Scientist: The target is UPF0319 protein BSQ33_17160 from Vibrio.

Target sequence: MNISKALSFTSMILLSGSAMASVTIDLPEAVDVLVANGGKADISSGGFFSSQRKLQLEDGLQQIVFRYEPFFQEGKDNIGVESDVTIAVFNASDAELTLQVPQYRSSREAREHISQMQWSFTNQDGQKIPVTQDKLLKDGIQFGRNYYTEVSVYNQSGKVASVPEYAPQSGLSAKTIPARSLKSSSQTKASASTAETMLHYWYEQADAKTRSRFKQFINQQ

Starting minibinder: QSFFAGGEMSPEEAEEMHETLKEIARTAPPEIARFLMEGARYFRQKLFGEEQREAFMMVLAEYLKSQ

All structures and outcomes here are computed predictions, untested by experiment.

The first trial is Q45M, in the binder's second helix. What happens?

Colleague: Predicted binding is stronger. Gln45 hydrogen-bonds to the target's Arg53 and Val33 backbone, whereas Met45 rests against target Asp32, Val33 and Ile43. That partly nonpolar patch may suit methionine better. The binder also shifts, forming salt bridges from Arg26 and Glu38 to target Asp77 and Arg53, respectively. Q45M enters the parent sequence.

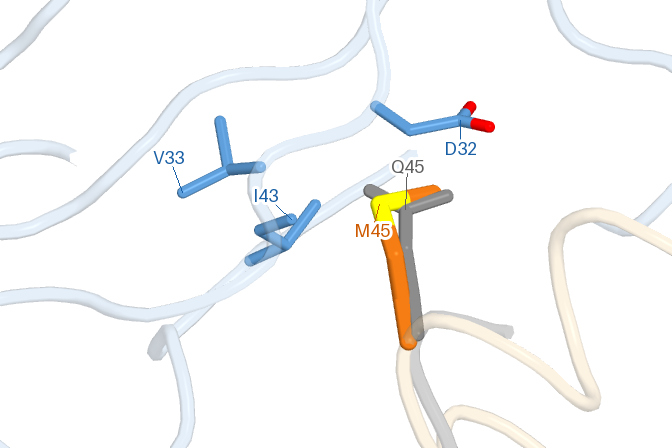
Q45M, with the old side chain gray, the new one orange, and target Asp32, Val33 and Ile43 blue. These views use one predicted model apiece and draw its polar contacts as dashes; the text counts only contacts that most of the models share.

Scientist: What about P11E, in the first helix?

Colleague: It is inferior by the score, so Pro11 stays. Both residues touch target Asn146 and Tyr148, but the binder moves, and its nearby Glu12 and Glu15 lose packing against target Asn146 and Tyr147. Proline's rigidity may help position this stretch.

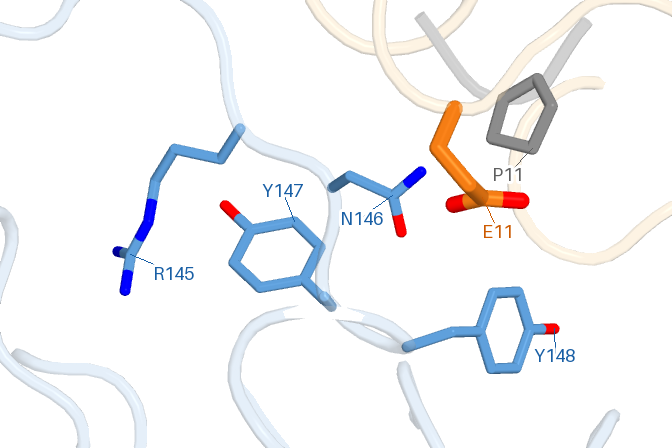
P11E beside target Asn146, Tyr147 and Tyr148.

Scientist: And Y42R, in the second helix?

Colleague: Predicted binding weakens, and the mutation is dropped. Like tyrosine, Arg42 contacts target Phe48 and hydrogen-bonds to the Gly47 backbone, and in its shifted pose it also bonds to target Ser45. The contacts alone don't explain the decline.

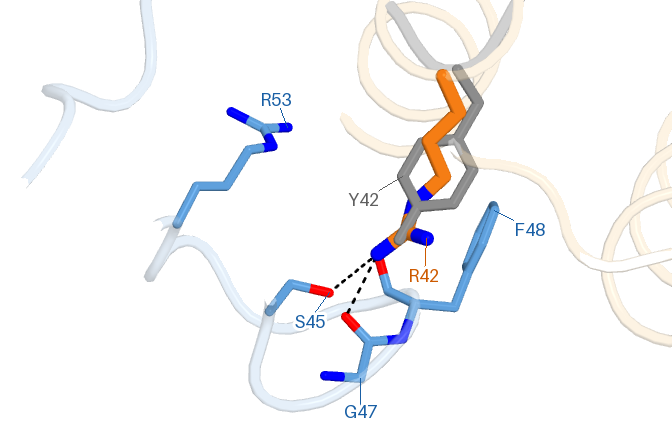
Y42R with target Ser45, Gly47, Phe48 and Arg53.

Scientist: How does Y42S fare at the same position?

Colleague: It is computed to be highly unfavorable, and the binder can no longer be placed reliably. Serine keeps a hydroxyl but has little of tyrosine's reach. Together, the two substitutions suggest that an aromatic ring matters beside target Phe48. Tyr42 remains.

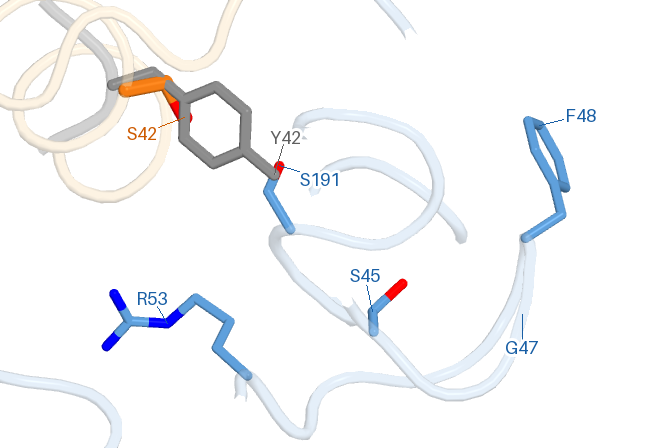
Y42S with target Ser45, Gly47, Phe48 and Arg53.

Scientist: What does F56M do in the third helix?

Colleague: It gives weaker predicted binding, so Phe56 is retained. Phenylalanine lies against target Phe48, while methionine meets target Trp202 in a changed pose. Packing appears elsewhere, but binder Glu38 and Arg41 lose salt bridges and Tyr42 loses its bond to target Gly47. This ring may also help seat the binder around Phe48.

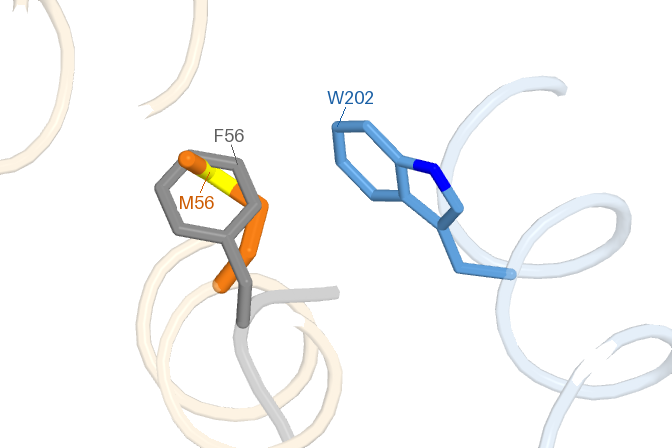
F56M next to target Trp202.

Scientist: What comes of pairing M37A and E38I in the second helix?

Colleague: The pair is far inferior by the score and is discarded. In the parent sequence, Met37 packs against target Phe71, while Glu38 touches target Phe48 and pairs with Arg53. The variant has no dependable pose. Lost bulk at 37 or lost polarity at 38 could be responsible.

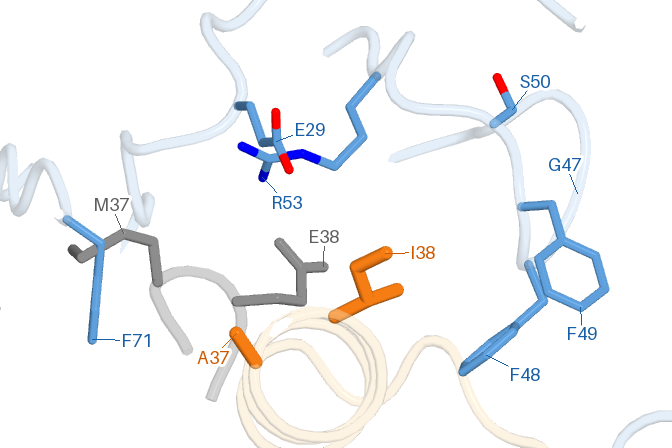
M37A and E38I with target Phe48, Arg53 and Phe71.

Scientist: How about K46G, in the loop after the second helix, with Q52E in the third?

Colleague: Together they are computed to be favorable, and both join the parent sequence. Gly46 keeps the backbone hydrogen bond to target Lys40 but gives up lysine's packing against Lys40 and Tyr148. Gln52 only grazes target Phe48 and Met198, and Glu52 has no consistent partner. The binder shifts and sheds salt bridges, so the contacts don't explain the gain, and neither mutation can be credited alone.

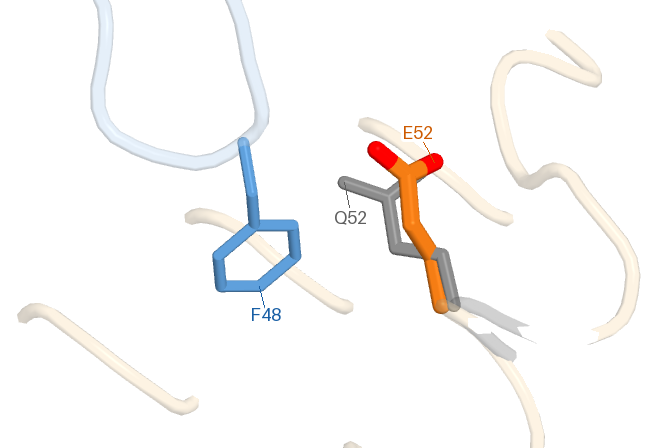
Q52E near target Phe48.

Scientist: What follows from E15R, in the first helix?

Colleague: Much weaker predicted binding, so Glu15 stays. Glutamate lies along target Gly144, Arg145 and Tyr147, hydrogen-bonding to the tyrosine. With arginine, no reliable arrangement emerges. A longer, positive side chain plausibly fits poorly near target Arg145.

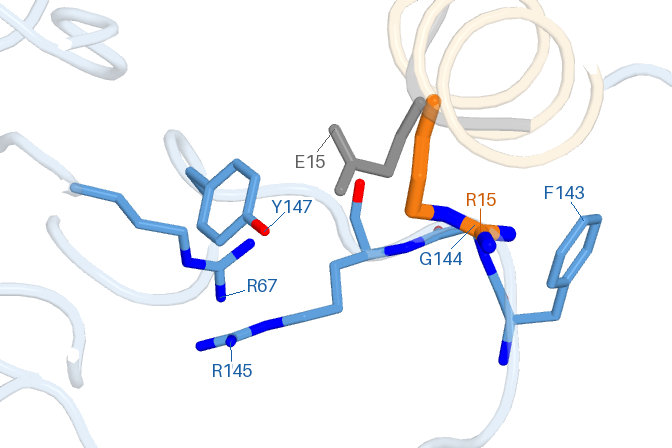
E15R with target Arg67, Gly144, Arg145 and Tyr147.

Scientist: And L60Y, in the third helix?

Colleague: By the score it is far inferior, and Leu60 is kept. Neither residue touches the target consistently, so direct contacts offer no explanation. The pose changes, perhaps because the larger ring disturbs the binder's own packing.

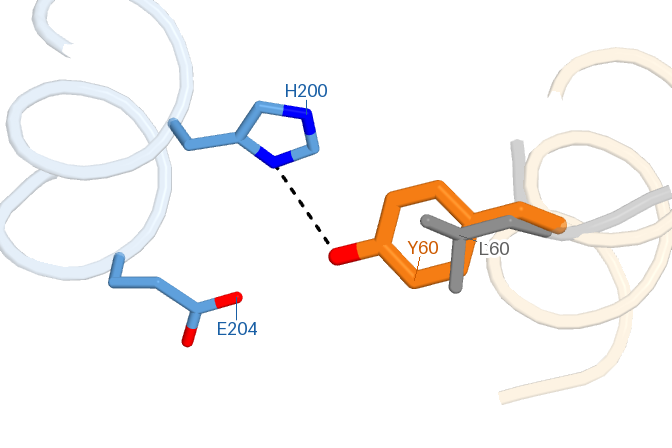
L60Y with target His200 and Glu204.

Scientist: What about E13K in the first helix together with R44P in the second?

Colleague: That trial is computed to be very unfavorable, and neither mutation is kept. Position 13 has no lasting target contact either way. Arg44 packs against target Asp32 and Leu34 and forms a salt bridge with the aspartate, all of which proline loses. The binder shifts, and its Tyr42 leaves target Gly47 and Phe48. Proline may distort the helix, though its effect isn't isolated.

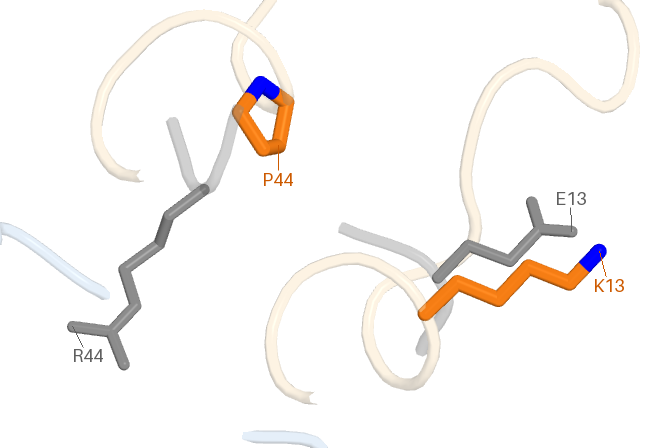
E13K and R44P, with no target residue close enough to draw.

Scientist: Does T27Q, in the first helix, change anything?

Colleague: Predicted binding is essentially unchanged. Both side chains merely brush target Lys76, Asp77 and Asn78, which may be why the swap matters little. The parent sequence keeps Thr27.

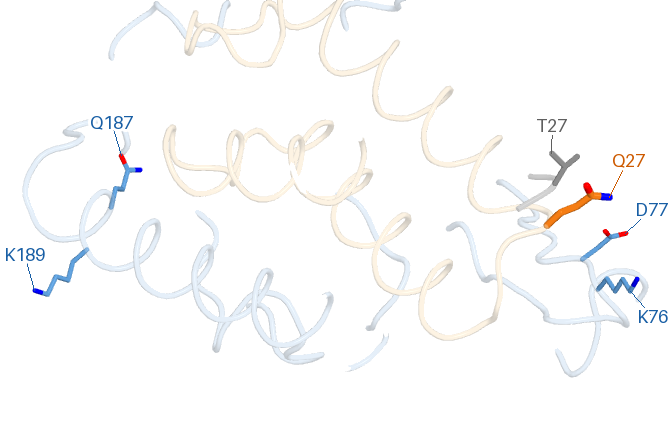
T27Q near target Lys76 and Asp77.

Scientist: What happens when E38I is combined with M45Q?

Colleague: Predicted binding is weaker, so both are set aside. Ile38 contacts target Phe49 where glutamate contacts Phe48. Gln45 trades methionine's packing against target Asp32 and Val33 for hydrogen bonds to Asp32 and Arg53 and a contact with Ile43. Binder Phe35 and Tyr42 also slip off target Phe48. This agrees with the earlier preference for Met45, but either mutation could contribute.

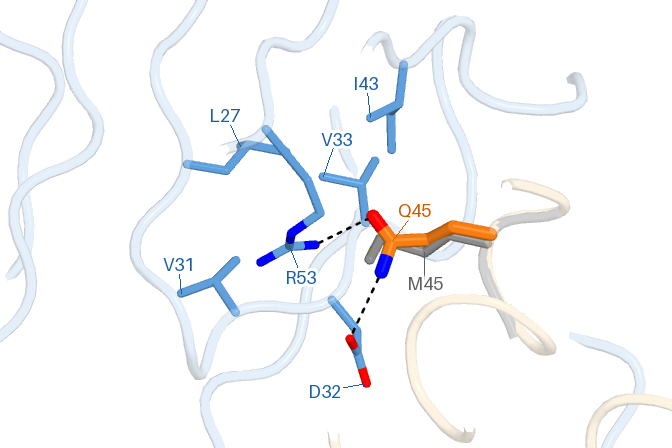
M45Q among target Asp32, Val33, Ile43 and Arg53.

Scientist: And E38Q on its own?

Colleague: It is superior by the score and is carried forward. Gln38 still rests against target Phe48 and adds hydrogen bonds to target Arg53 and the backbones of Phe48 and Ser50. Unlike glutamate or isoleucine, its side chain can both donate and accept hydrogen bonds, which probably suits this loop. As the pose adjusts, binder Arg41 pairs with target Glu29, and binder Glu52 reaches target Met198.

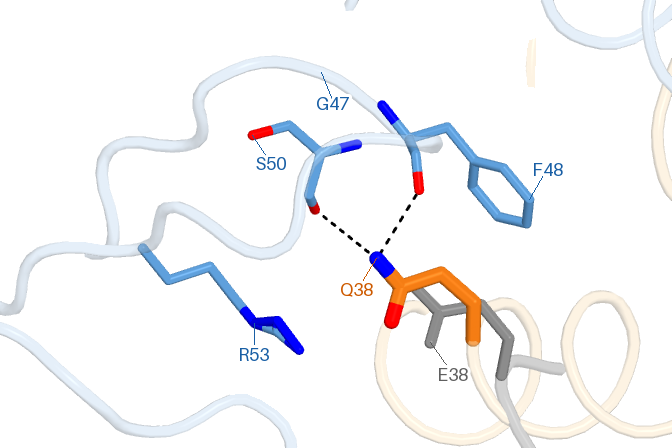
E38Q with target Gly47, Phe48, Ser50 and Arg53.

Scientist: How do P30T in the second helix and M58V in the third perform together?

Colleague: They come out about level by the score, so the parent sequence stands. Thr30 hydrogen-bonds to target Gln73, replacing proline's packing there. Met58 only skims target Leu199, and Val58 makes no persistent contact. The binder shifts, but apparently little is gained or lost.

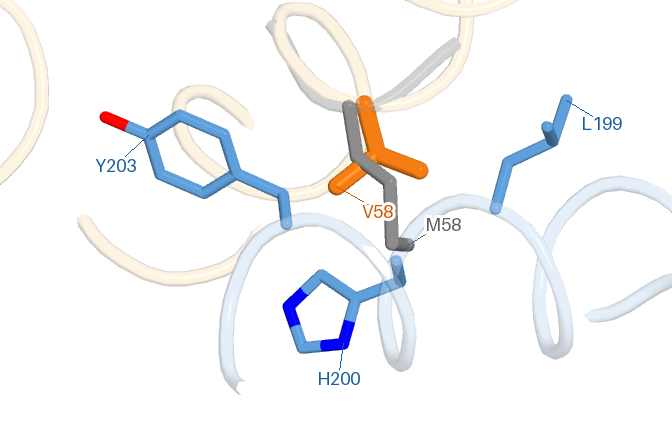
M58V near target Leu199, His200 and Tyr203.

Scientist: What about G39Y, in the second helix?

Colleague: Predicted binding is far weaker, and Gly39 stays. Glycine lies just within reach of target Phe48, and the tyrosine variant has no trustworthy pose. A bulky ring probably crowds the space that Phe48 occupies.

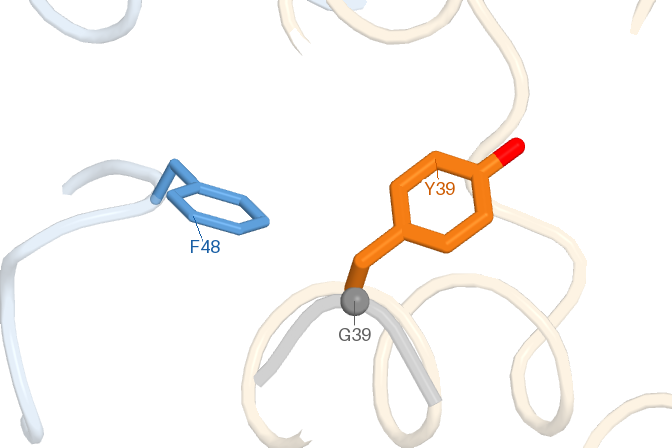
G39Y beside target Phe48.

Scientist: Which design is best overall?

Colleague: The one carrying E38Q, Q45M, K46G and Q52E. Its interface is confidently modelled, and its predicted binding is much stronger than the starting design's.

Final sequence: QSFFAGGEMSPEEAEEMHETLKEIARTAPPEIARFLMQGARYFRMGLFGEEEREAFMMVLAEYLKSQ

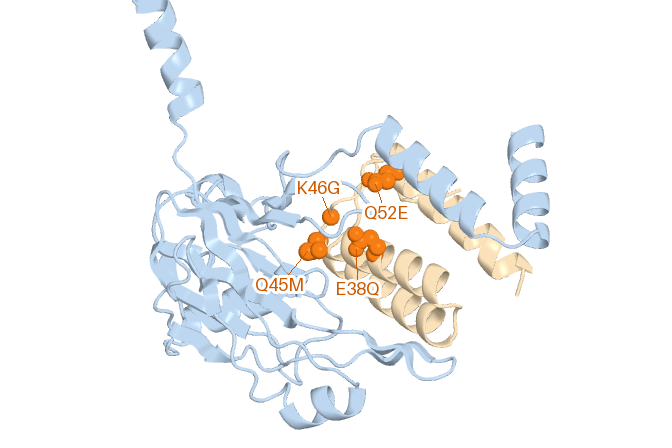
The final complex, with the target pale blue, the binder pale orange and the mutated side chains as orange spheres.

Scientist: So what does this target want from a binder?

Colleague: The predictions favor surrounding target Phe48 with aromatic residues, here binder Phe35, Tyr42 and Phe56, with Gly39 apparently leaving room. They prefer a hydrogen-bonding glutamine at binder position 38 and a nonpolar methionine at 45, against target Asp32 and Val33. In the first helix, they favor Pro11 and Glu15 along the target stretch from Arg145 to Tyr148. Binder Met37 against target Phe71 and binder Arg44 against target Asp32 look worth keeping, as do binder Gly46 and Glu52, though that evidence comes only from paired mutations.

They disfavor removing the rings at 42 and 56, adding bulk at 39 and reversing the charge at 15. Proline within the second helix is suspect, and as L60Y shows, even a position without consistent target contact may not tolerate a larger side chain.